Q: The target is the ribosomal processing cysteine protease Prp from Spiroplasma: MVQAKVTFREQTIQLIEITGHAEAGEFGNDLVCAGITAIVSGALNGLDLLHHSKVKLTVLENQIIIKVIKQDSDLQKLLQFLLIQLQTINVQYPKNFAIEEVL

The starting antibody Fv has heavy (HC) and light (LC) chains, each numbered sequentially: VH: QVQLQESGPGLVKPSQTLSLTCSFSGFASPAELYYIGWIRQPSGKGLEWLAHISNLGRKSYNPSLKSRLTISKDTSKNQVSLKITSVTAADTAVYFCARSLGERSYILDWGQGTLVTVSS VL: DIQMTQSTSSLSASVGDRVTITCRASQDVDNELSWYQQKPGKAVKLLIYYANRLRSGVPSRFSGSGSGTDYTLTISSLQQEDFATYFCLQSDSLPLTFGQGTKLEIK

This is the structural model for those sequences.
Amino acid sequence: MVQAKVTFREQTIQLIEITGHAEAGEFGNDLVCAGITAIVSGALNGLDLLHHSKVKLTVLENQIIIKVIKQDSDLQKLLQFLLIQLQTINVQYPKNFAIEEVL
Amino acid sequence: QVQLQESGPGLVKPSQTLSLTCSFSGFASPAELYYIGWIRQPSGKGLEWLAHISNLGRKSYNPSLKSRLTISKDTSKNQVSLKITSVTAADTAVYFCARSLGERSYILDWGQGTLVTVSS
Amino acid sequence: DIQMTQSTSSLSASVGDRVTITCRASQDVDNELSWYQQKPGKAVKLLIYYANRLRSGVPSRFSGSGSGTDYTLTISSLQQEDFATYFCLQSDSLPLTFGQGTKLEIK
């Protein structure tokens, strides 16, 4: 049961929270969790390397928080790319992964 | 489980270069963002963060010591090394290897520490 | 640099006591505050992260609270194994900075 909450401000991404990064579950749930983990880990590494001063990355035991400190058009494209990758999983596995968009 | 082990010289003479190595293993995810870094504690004093390096090689240094510090990693050996140049007695401390999951993050795991003494 | 202050350097208490240790930051650290336990000859142990989240495997008698500049570690019923030095870390900005530590001693 993984959930992503994406908070927008003026049509830009301000905050991405991913919760339920747990290892518990059956075969199909393990596959979805592994896919989300790969996407998110890659995004964290990329954001850390390319935009470390404009984004705050917080990794907790069952939650990942990506917070925009300073808006940047290239940063927004990377965050939109991350969101699209997460949406790709959500469309295919809506029972295992949910996305909530907050305006 | 995660293991961090420091290796150091024990004794270093003033003006020489202090070299430390951290060997690490047991990380749950191979692709996870992580930082391996160094924290020191002089006898009877507080803890001081020195430097860290990410799994993709991004480095950060304590500005007060940056001119004397070099952090590096050997990805093939799961090792991170720290060098401190031109050491003095003020560099005598227990040196800890530490793992965190972000550039500005709490420290998830610590090694047991290794004492380095700077003395003639 | 953000300075972290633990106003009490040493605290005496008995088994069963409720103990509170306070940490104050020189500026808002946005809950990027963590608490550690240090014992001689042992690896430092993370207790609390992100101000109030308990690390897996840490006994529930430990709790964290606070926000902004003022943060607190509470041990609800002190046990024999809890006598140690406790310190905080802010991780809101670099350099990472620690409180001076509070040594908890048996009364």

A: All structures and binding effects here come from computation rather than measurement.

Q: In the first step, are HC Tyr35Leu and HC Leu101Phe predicted to reduce binding?

A: No, predicted binding holds. In CDR-H1, Tyr35 hydrogen-bonds to and rests against Asp48 on the target's helix, while leucine makes no lasting contact. In CDR-H3, Phe101 meets target Val59 just as leucine does. HC Arg58 trades its hydrogen bond to target His52 for one to the Asp48 backbone, perhaps compensating. The starting design remains the running best.

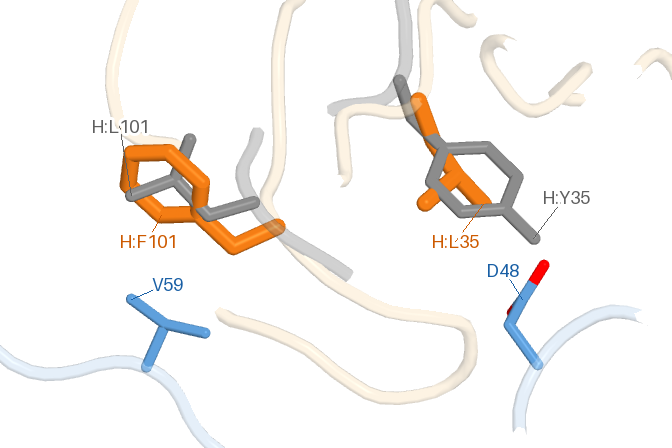
HC Leu101Phe and HC Tyr35Leu near target Asp48 and Val59, with old side chains gray, new ones orange and target residues blue. In every panel, a dashed line is a polar contact in that particular model; only those that persist from model to model count as bonds in the text.

Q: With HC Glu32Asp and LC Glu32Ser, is the variant modelled as stronger or weaker than the running best?

A: Neither; it is modelled as equivalent. HC Glu32 only grazes the target helix, whereas aspartate hydrogen-bonds to Ser41 there. In CDR-L1, Glu32 forms a salt bridge with target Lys56 and a hydrogen bond with Thr58; serine just hydrogen-bonds to Lys56. Gains and losses may cancel, and neither substitution is kept.

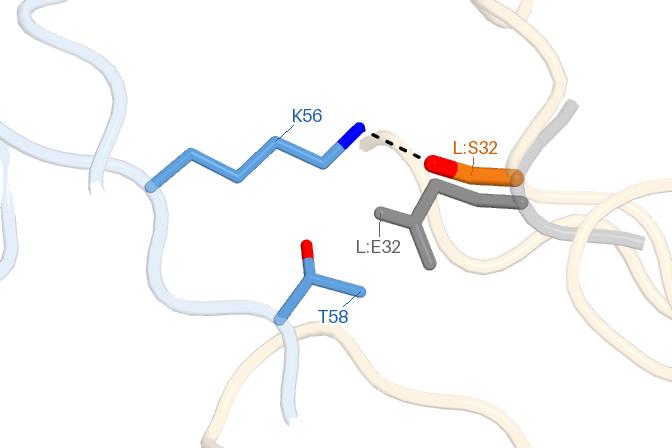
LC Glu32Ser with target Lys56 and Thr58.

Q: In what direction, if any, would HC Leu33Arg, HC Arg58Met and LC Glu32Tyr move predicted binding?

A: Downward. HC Leu33 lies against target Leu44, Asn45 and Asp48. Arginine adds a hydrogen bond to Asn45 and a salt bridge to Asp48, but HC Ala31 and Asn55 lose their bonds to Asn45, suggesting that the longer side chain disturbs its neighbours. Met58 in CDR-H2 keeps target Leu49 but loses His52, and LC Tyr32 cannot form the Lys56 salt bridge. The blame cannot be divided, and all are dropped.

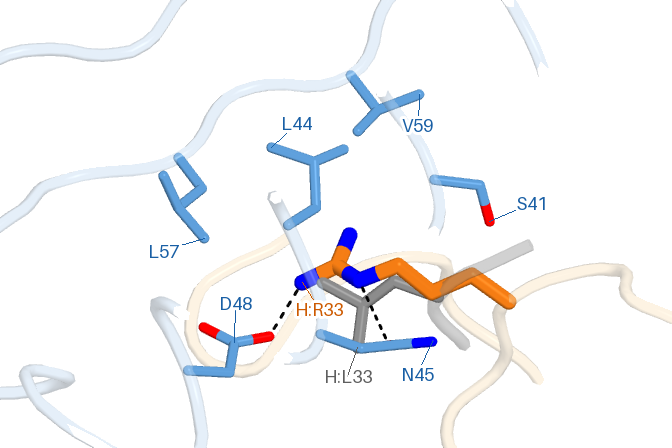
HC Leu33Arg with target Ser41, Leu44, Asn45, Asp48, Leu57 and Val59.

Q: Quick sanity check on LC Glu32Asp: predicted gain, loss, or wash?

A: A predicted wash. The shorter acid keeps the salt bridge to target Lys56 but no longer lies along that side chain or bonds to Thr58. Those extra contacts seem to add little. Glutamate stays.

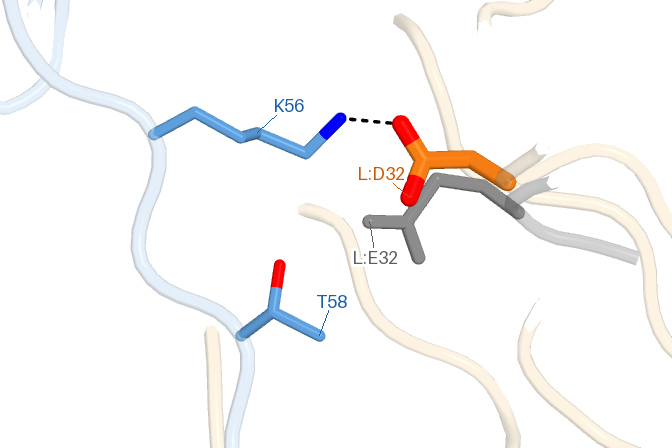
LC Glu32Asp with target Lys56 and Thr58.

Q: Tag the prediction for HC Ala31Ser with HC Tyr106Glu: better, worse, or tie.

A: Worse, by a large predicted margin. Position 31 keeps its backbone hydrogen bond to target Asn45. In CDR-H3, Tyr106 hydrogen-bonds to the backbone of target Val59, while glutamate merely brushes Leu60. LC Tyr49 also loses hold of target Glu61. An acid beside a hydrophobic strand and near Glu61 is the likelier culprit, though it is not isolated. Both are discarded.

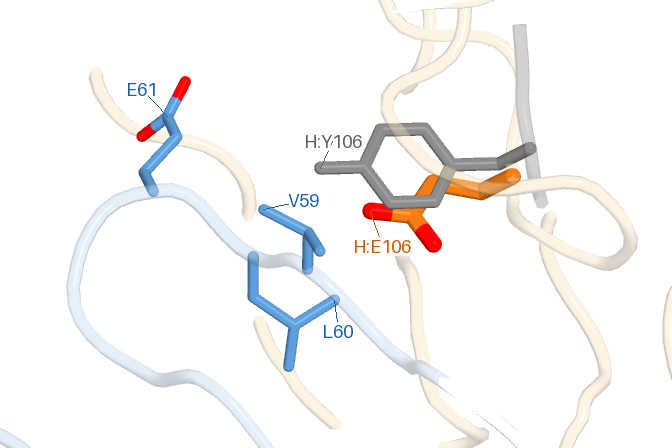
HC Tyr106Glu with target Val59, Leu60 and Glu61.

Q: Are LC Tyr49Trp and LC Tyr50Phe expected to reduce binding?

A: Yes, they are expected to reduce it. Framework residue Tyr49 contacts target Leu60 and hydrogen-bonds to Glu61; tryptophan retains only Leu60. In CDR-L2, Tyr50 covers target Thr58 and Leu60, but phenylalanine finds no stable contact here. HC Leu33 also slips off target Leu44 and Asn45, so the bulkier ring at 49 may shift the whole fit. The running best is unchanged.

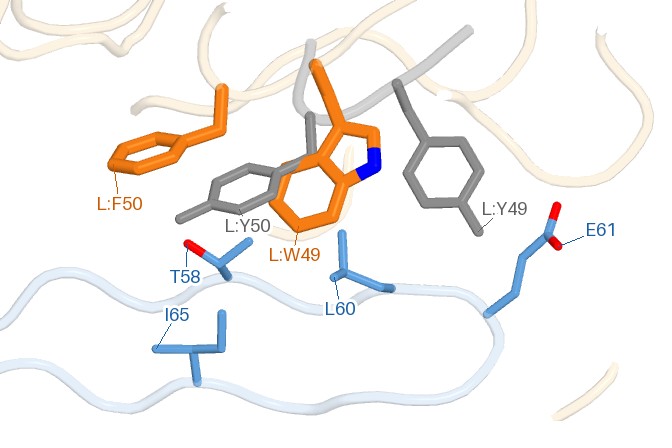
LC Tyr49Trp and LC Tyr50Phe with target Thr58, Leu60, Glu61 and Ile65.

Q: Which better describes HC Ala31Gln in the model: a stronger binder than the running best, or a weaker one?

A: Neither; its modelled binding is equivalent. The hydrogen bond to target Asn45 comes from the backbone, which glutamine supplies as well as alanine does. The longer side chain adds no contact and is not adopted.

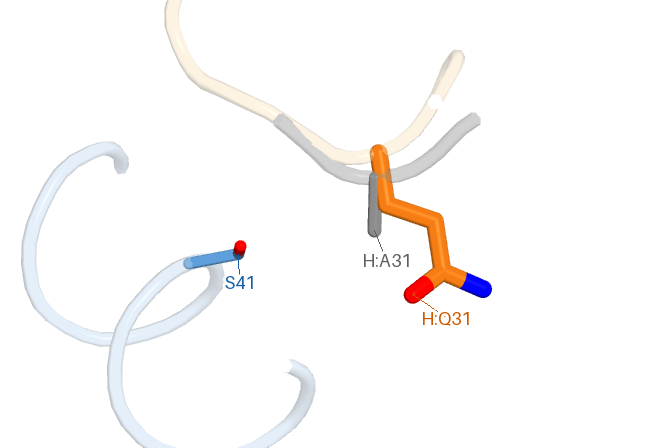
HC Ala31Gln with target Ser41.

Q: Which way, if any, would HC Tyr35Gly, HC Glu103Lys and LC Leu54Met move computed binding?

A: Sharply downward, and the variant cannot be placed reliably on the target, so its contacts are unknown. In the running best, HC Tyr35 bonds to target Asp48, HC Glu103 sits near that same acid, and LC Leu54 hardly reaches target Glu61. Lysine looks like a cure for the charge repulsion, but any benefit is hidden. Glycine might also leave a cavity or loosen the loop. None is kept.

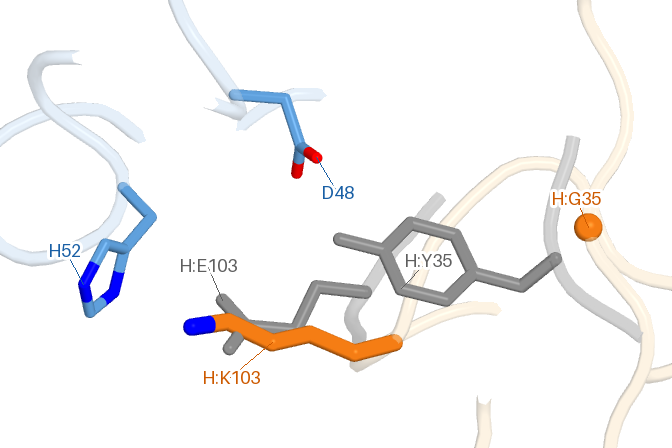
HC Glu103Lys and HC Tyr35Gly, laid onto the earlier design's pose, with target Asp48 and His52.

Q: Quick check on LC Tyr50Phe alone: gain, loss, or wash in the prediction?

A: A predicted wash. The ring still rests on target Leu60, though it leaves Thr58, so the hydroxyl appears dispensable. This points to LC Tyr49Trp, alone or in combination, as the source of the earlier loss. Tyr50 stays.

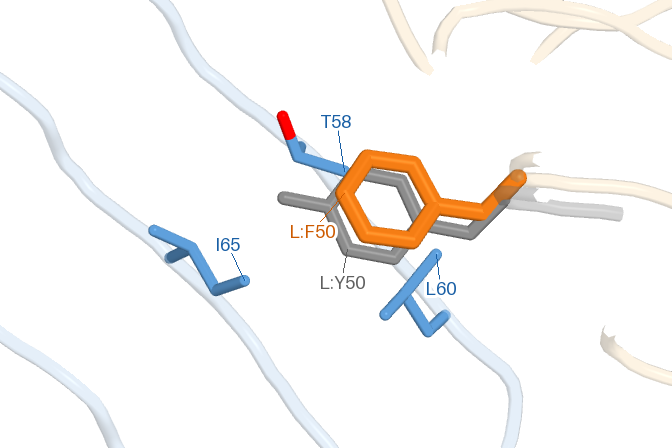
LC Tyr50Phe with target Thr58, Leu60 and Ile65.

Q: Tag LC Tyr49Asn as predicted better, worse, or tie.

A: Predicted better. Asparagine gives up the tyrosine's contacts with target Glu61 and only skims Leu60. However, LC Arg55 now settles against Glu61 and forms a salt bridge, and the HC Ala31 backbone bonds to target Ser41, although LC Glu32 loses its bridge to Lys56. A smaller side chain plausibly makes room for a better partner for Glu61, which fits the poor showing of tryptophan. This becomes the running best.

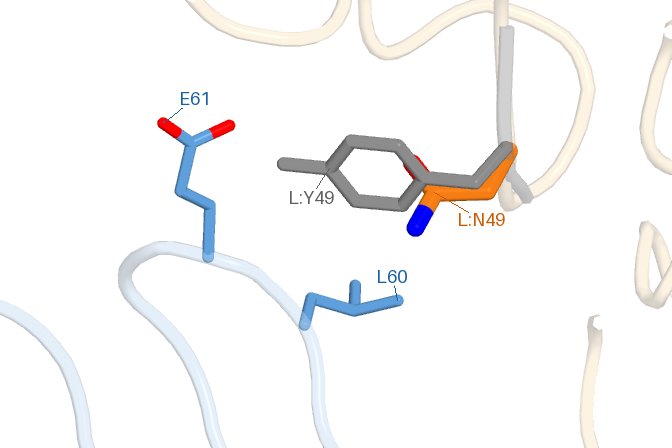
LC Tyr49Asn with target Leu60 and Glu61.

Q: Do HC Asn55His, HC Arg58Gln and LC Asp92Gln reduce predicted binding?

A: Yes, greatly, and no trustworthy bound arrangement emerges. In the running best, HC Asn55 hydrogen-bonds to target Asn45, while HC Arg58 pairs with Asp48 and contacts Leu49 and His52. In CDR-L3, Asp92 pairs with target Lys56. Removing complementary charges from both chains may be too much at once, but no single substitution can be blamed. All are dropped.

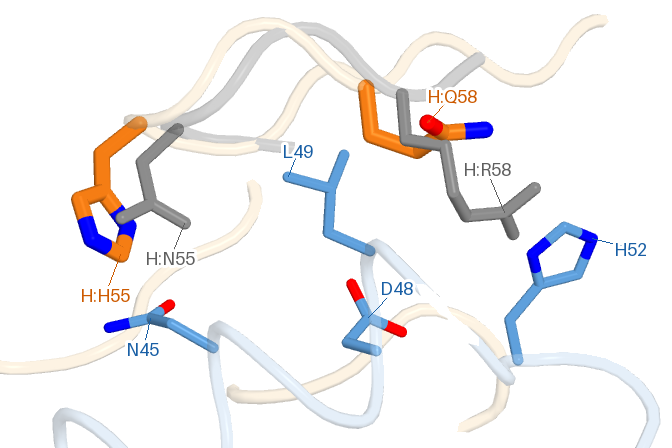
HC Arg58Gln and HC Asn55His with target Asn45, Asp48, Leu49 and His52.

Q: Is the variant with HC Gly102Ala and LC Ser93Asp expected to bind more strongly or more weakly than the running best?

A: More strongly, in the prediction. Gly102 in CDR-H3 has no regular target contact, whereas alanine sets a methyl group against target Leu57. LC position 93 stays clear of the target either way, and HC Ala31 loses its bond to Ser41. The new hydrophobic contact is the most visible explanation, though the added acid could contribute at a distance. Both carry forward in the new running best.

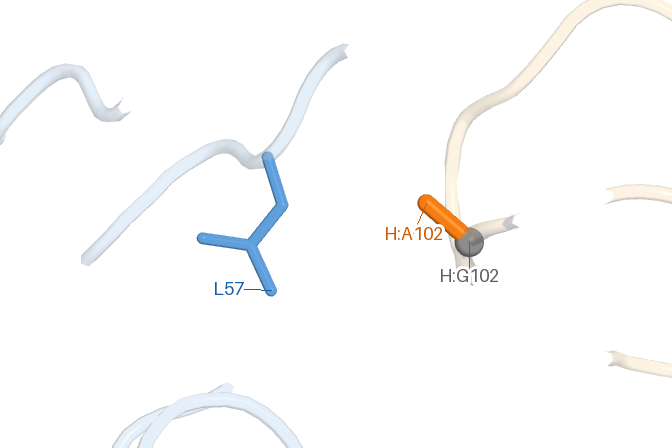
HC Gly102Ala with target Leu57.

Q: In what direction, if any, would HC Pro30Ser, HC Ala31Gly and HC Ile36Val move modelled binding?

A: Upward. All lie in CDR-H1, and positions 30 and 36 make no sustained target contact before or after. Ala31 by now only grazes the helix, while glycine restores the backbone bond to target Asn45. Packing also appears between HC Leu56 and target Leu49, HC Arg104 and target Lys56, and LC Glu32 and target Thr58. A more pliable loop may seat the antibody better, but the credit belongs to the set, which joins the running best.

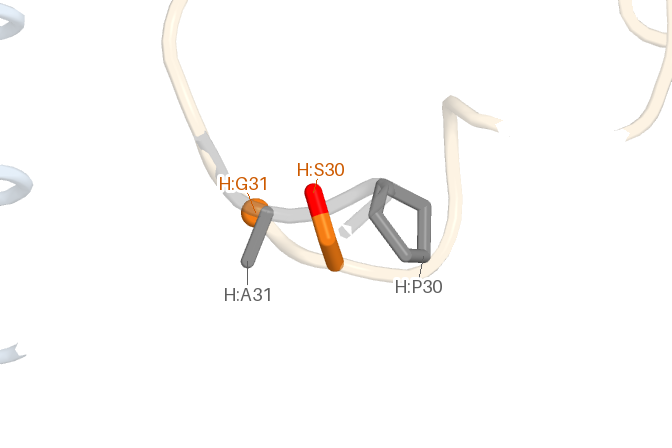
HC Ala31Gly and HC Pro30Ser, with no target residue close enough to be drawn.

Q: Sanity check on HC Glu103Ala with LC Tyr50Arg: computed gain, loss, or wash?

A: A large computed loss. Alanine removes the repulsion with target Asp48 but makes almost no contact. LC Tyr50 now spans target Thr58, Leu60 and Ile65, of which arginine keeps only Leu60, and the salt bridge from LC Arg55 to target Glu61 disappears. A charge probably suits this largely hydrophobic patch poorly, though HC Glu103 may have a role its contacts don't reveal. Neither is kept.

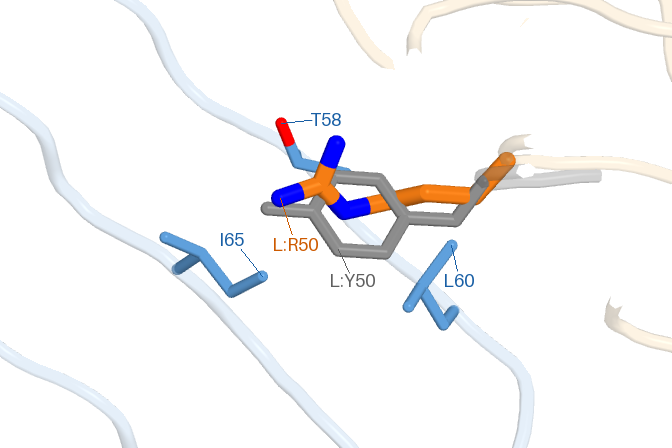
LC Tyr50Arg with target Thr58, Leu60 and Ile65.

Q: Tag LC Glu32Asp with LC Tyr50Met: better, worse, or tie in the model?

A: A modelled tie. Aspartate again keeps the bridge to target Lys56 and loses Thr58. Methionine covers target Thr58 and Leu60, though not Ile65, so a nonpolar chain can apparently replace the ring. LC Asp30 and Asp92 lose their bridges to Lys56, while the LC Ser91 backbone bonds to it and HC Arg104 bonds to the target Val55 backbone. The running best stands.

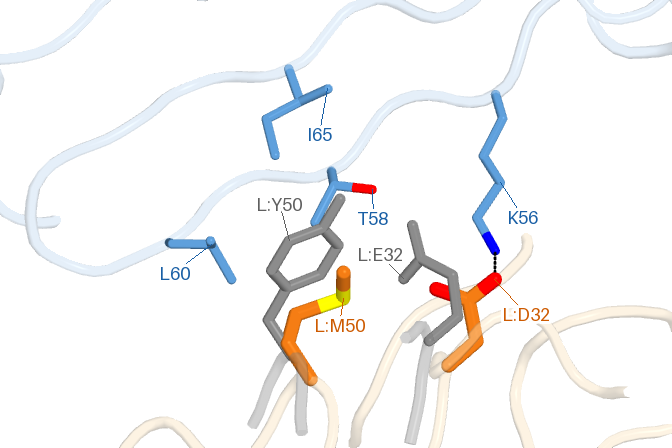
LC Tyr50Met and LC Glu32Asp with target Lys56, Thr58, Leu60 and Ile65.

Q: Which design is best overall?

A: It carries HC Pro30Ser, Ala31Gly, Ile36Val and Gly102Ala, plus LC Tyr49Asn and Ser93Asp. Its interface is confidently modelled, and it is predicted to bind far better than the start: VH: QVQLQESGPGLVKPSQTLSLTCSFSGFASSGELYYVGWIRQPSGKGLEWLAHISNLGRKSYNPSLKSRLTISKDTSKNQVSLKITSVTAADTAVYFCARSLAERSYILDWGQGTLVTVSS VL: DIQMTQSTSSLSASVGDRVTITCRASQDVDNELSWYQQKPGKAVKLLINYANRLRSGVPSRFSGSGSGTDYTLTISSLQQEDFATYFCLQSDDLPLTFGQGTKLEIK

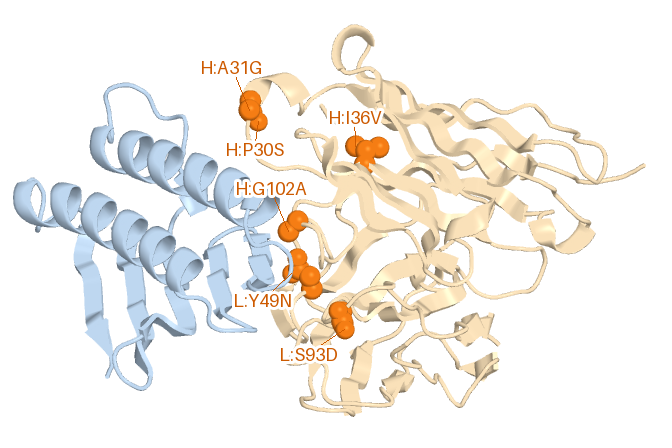
The whole final complex, with the target pale blue, the binder pale orange and side chains that differ from the start as orange spheres.

Q: What does this target want from a binder?

A: On the target helix, the predictions favor leucines at HC 33 and 56 against Leu44 and Leu49, with hydrogen bonds to Asn45 from HC Asn55 and the Gly31 backbone. HC Arg58 and Arg104 engage target His52.

Along the target strands, they favor HC Ala102 on Leu57, HC Leu101 and Tyr106 on Val59, and an aromatic or nonpolar residue at LC 50 over Leu60. Acids at LC 30, 32 and 92 surround target Lys56, though position 32 has some latitude. A small residue at LC 49 appears to let LC Arg55 reach target Glu61.

They disfavor extra bulk at LC 49 and, less certainly because these come only in combinations, charges at HC 33, HC 106 or LC 50, and stripping several polar contacts together. Even replacing the awkward-looking HC Glu103 appears only in much weaker predicted binders, so judge a substitution by its effect on the whole interface.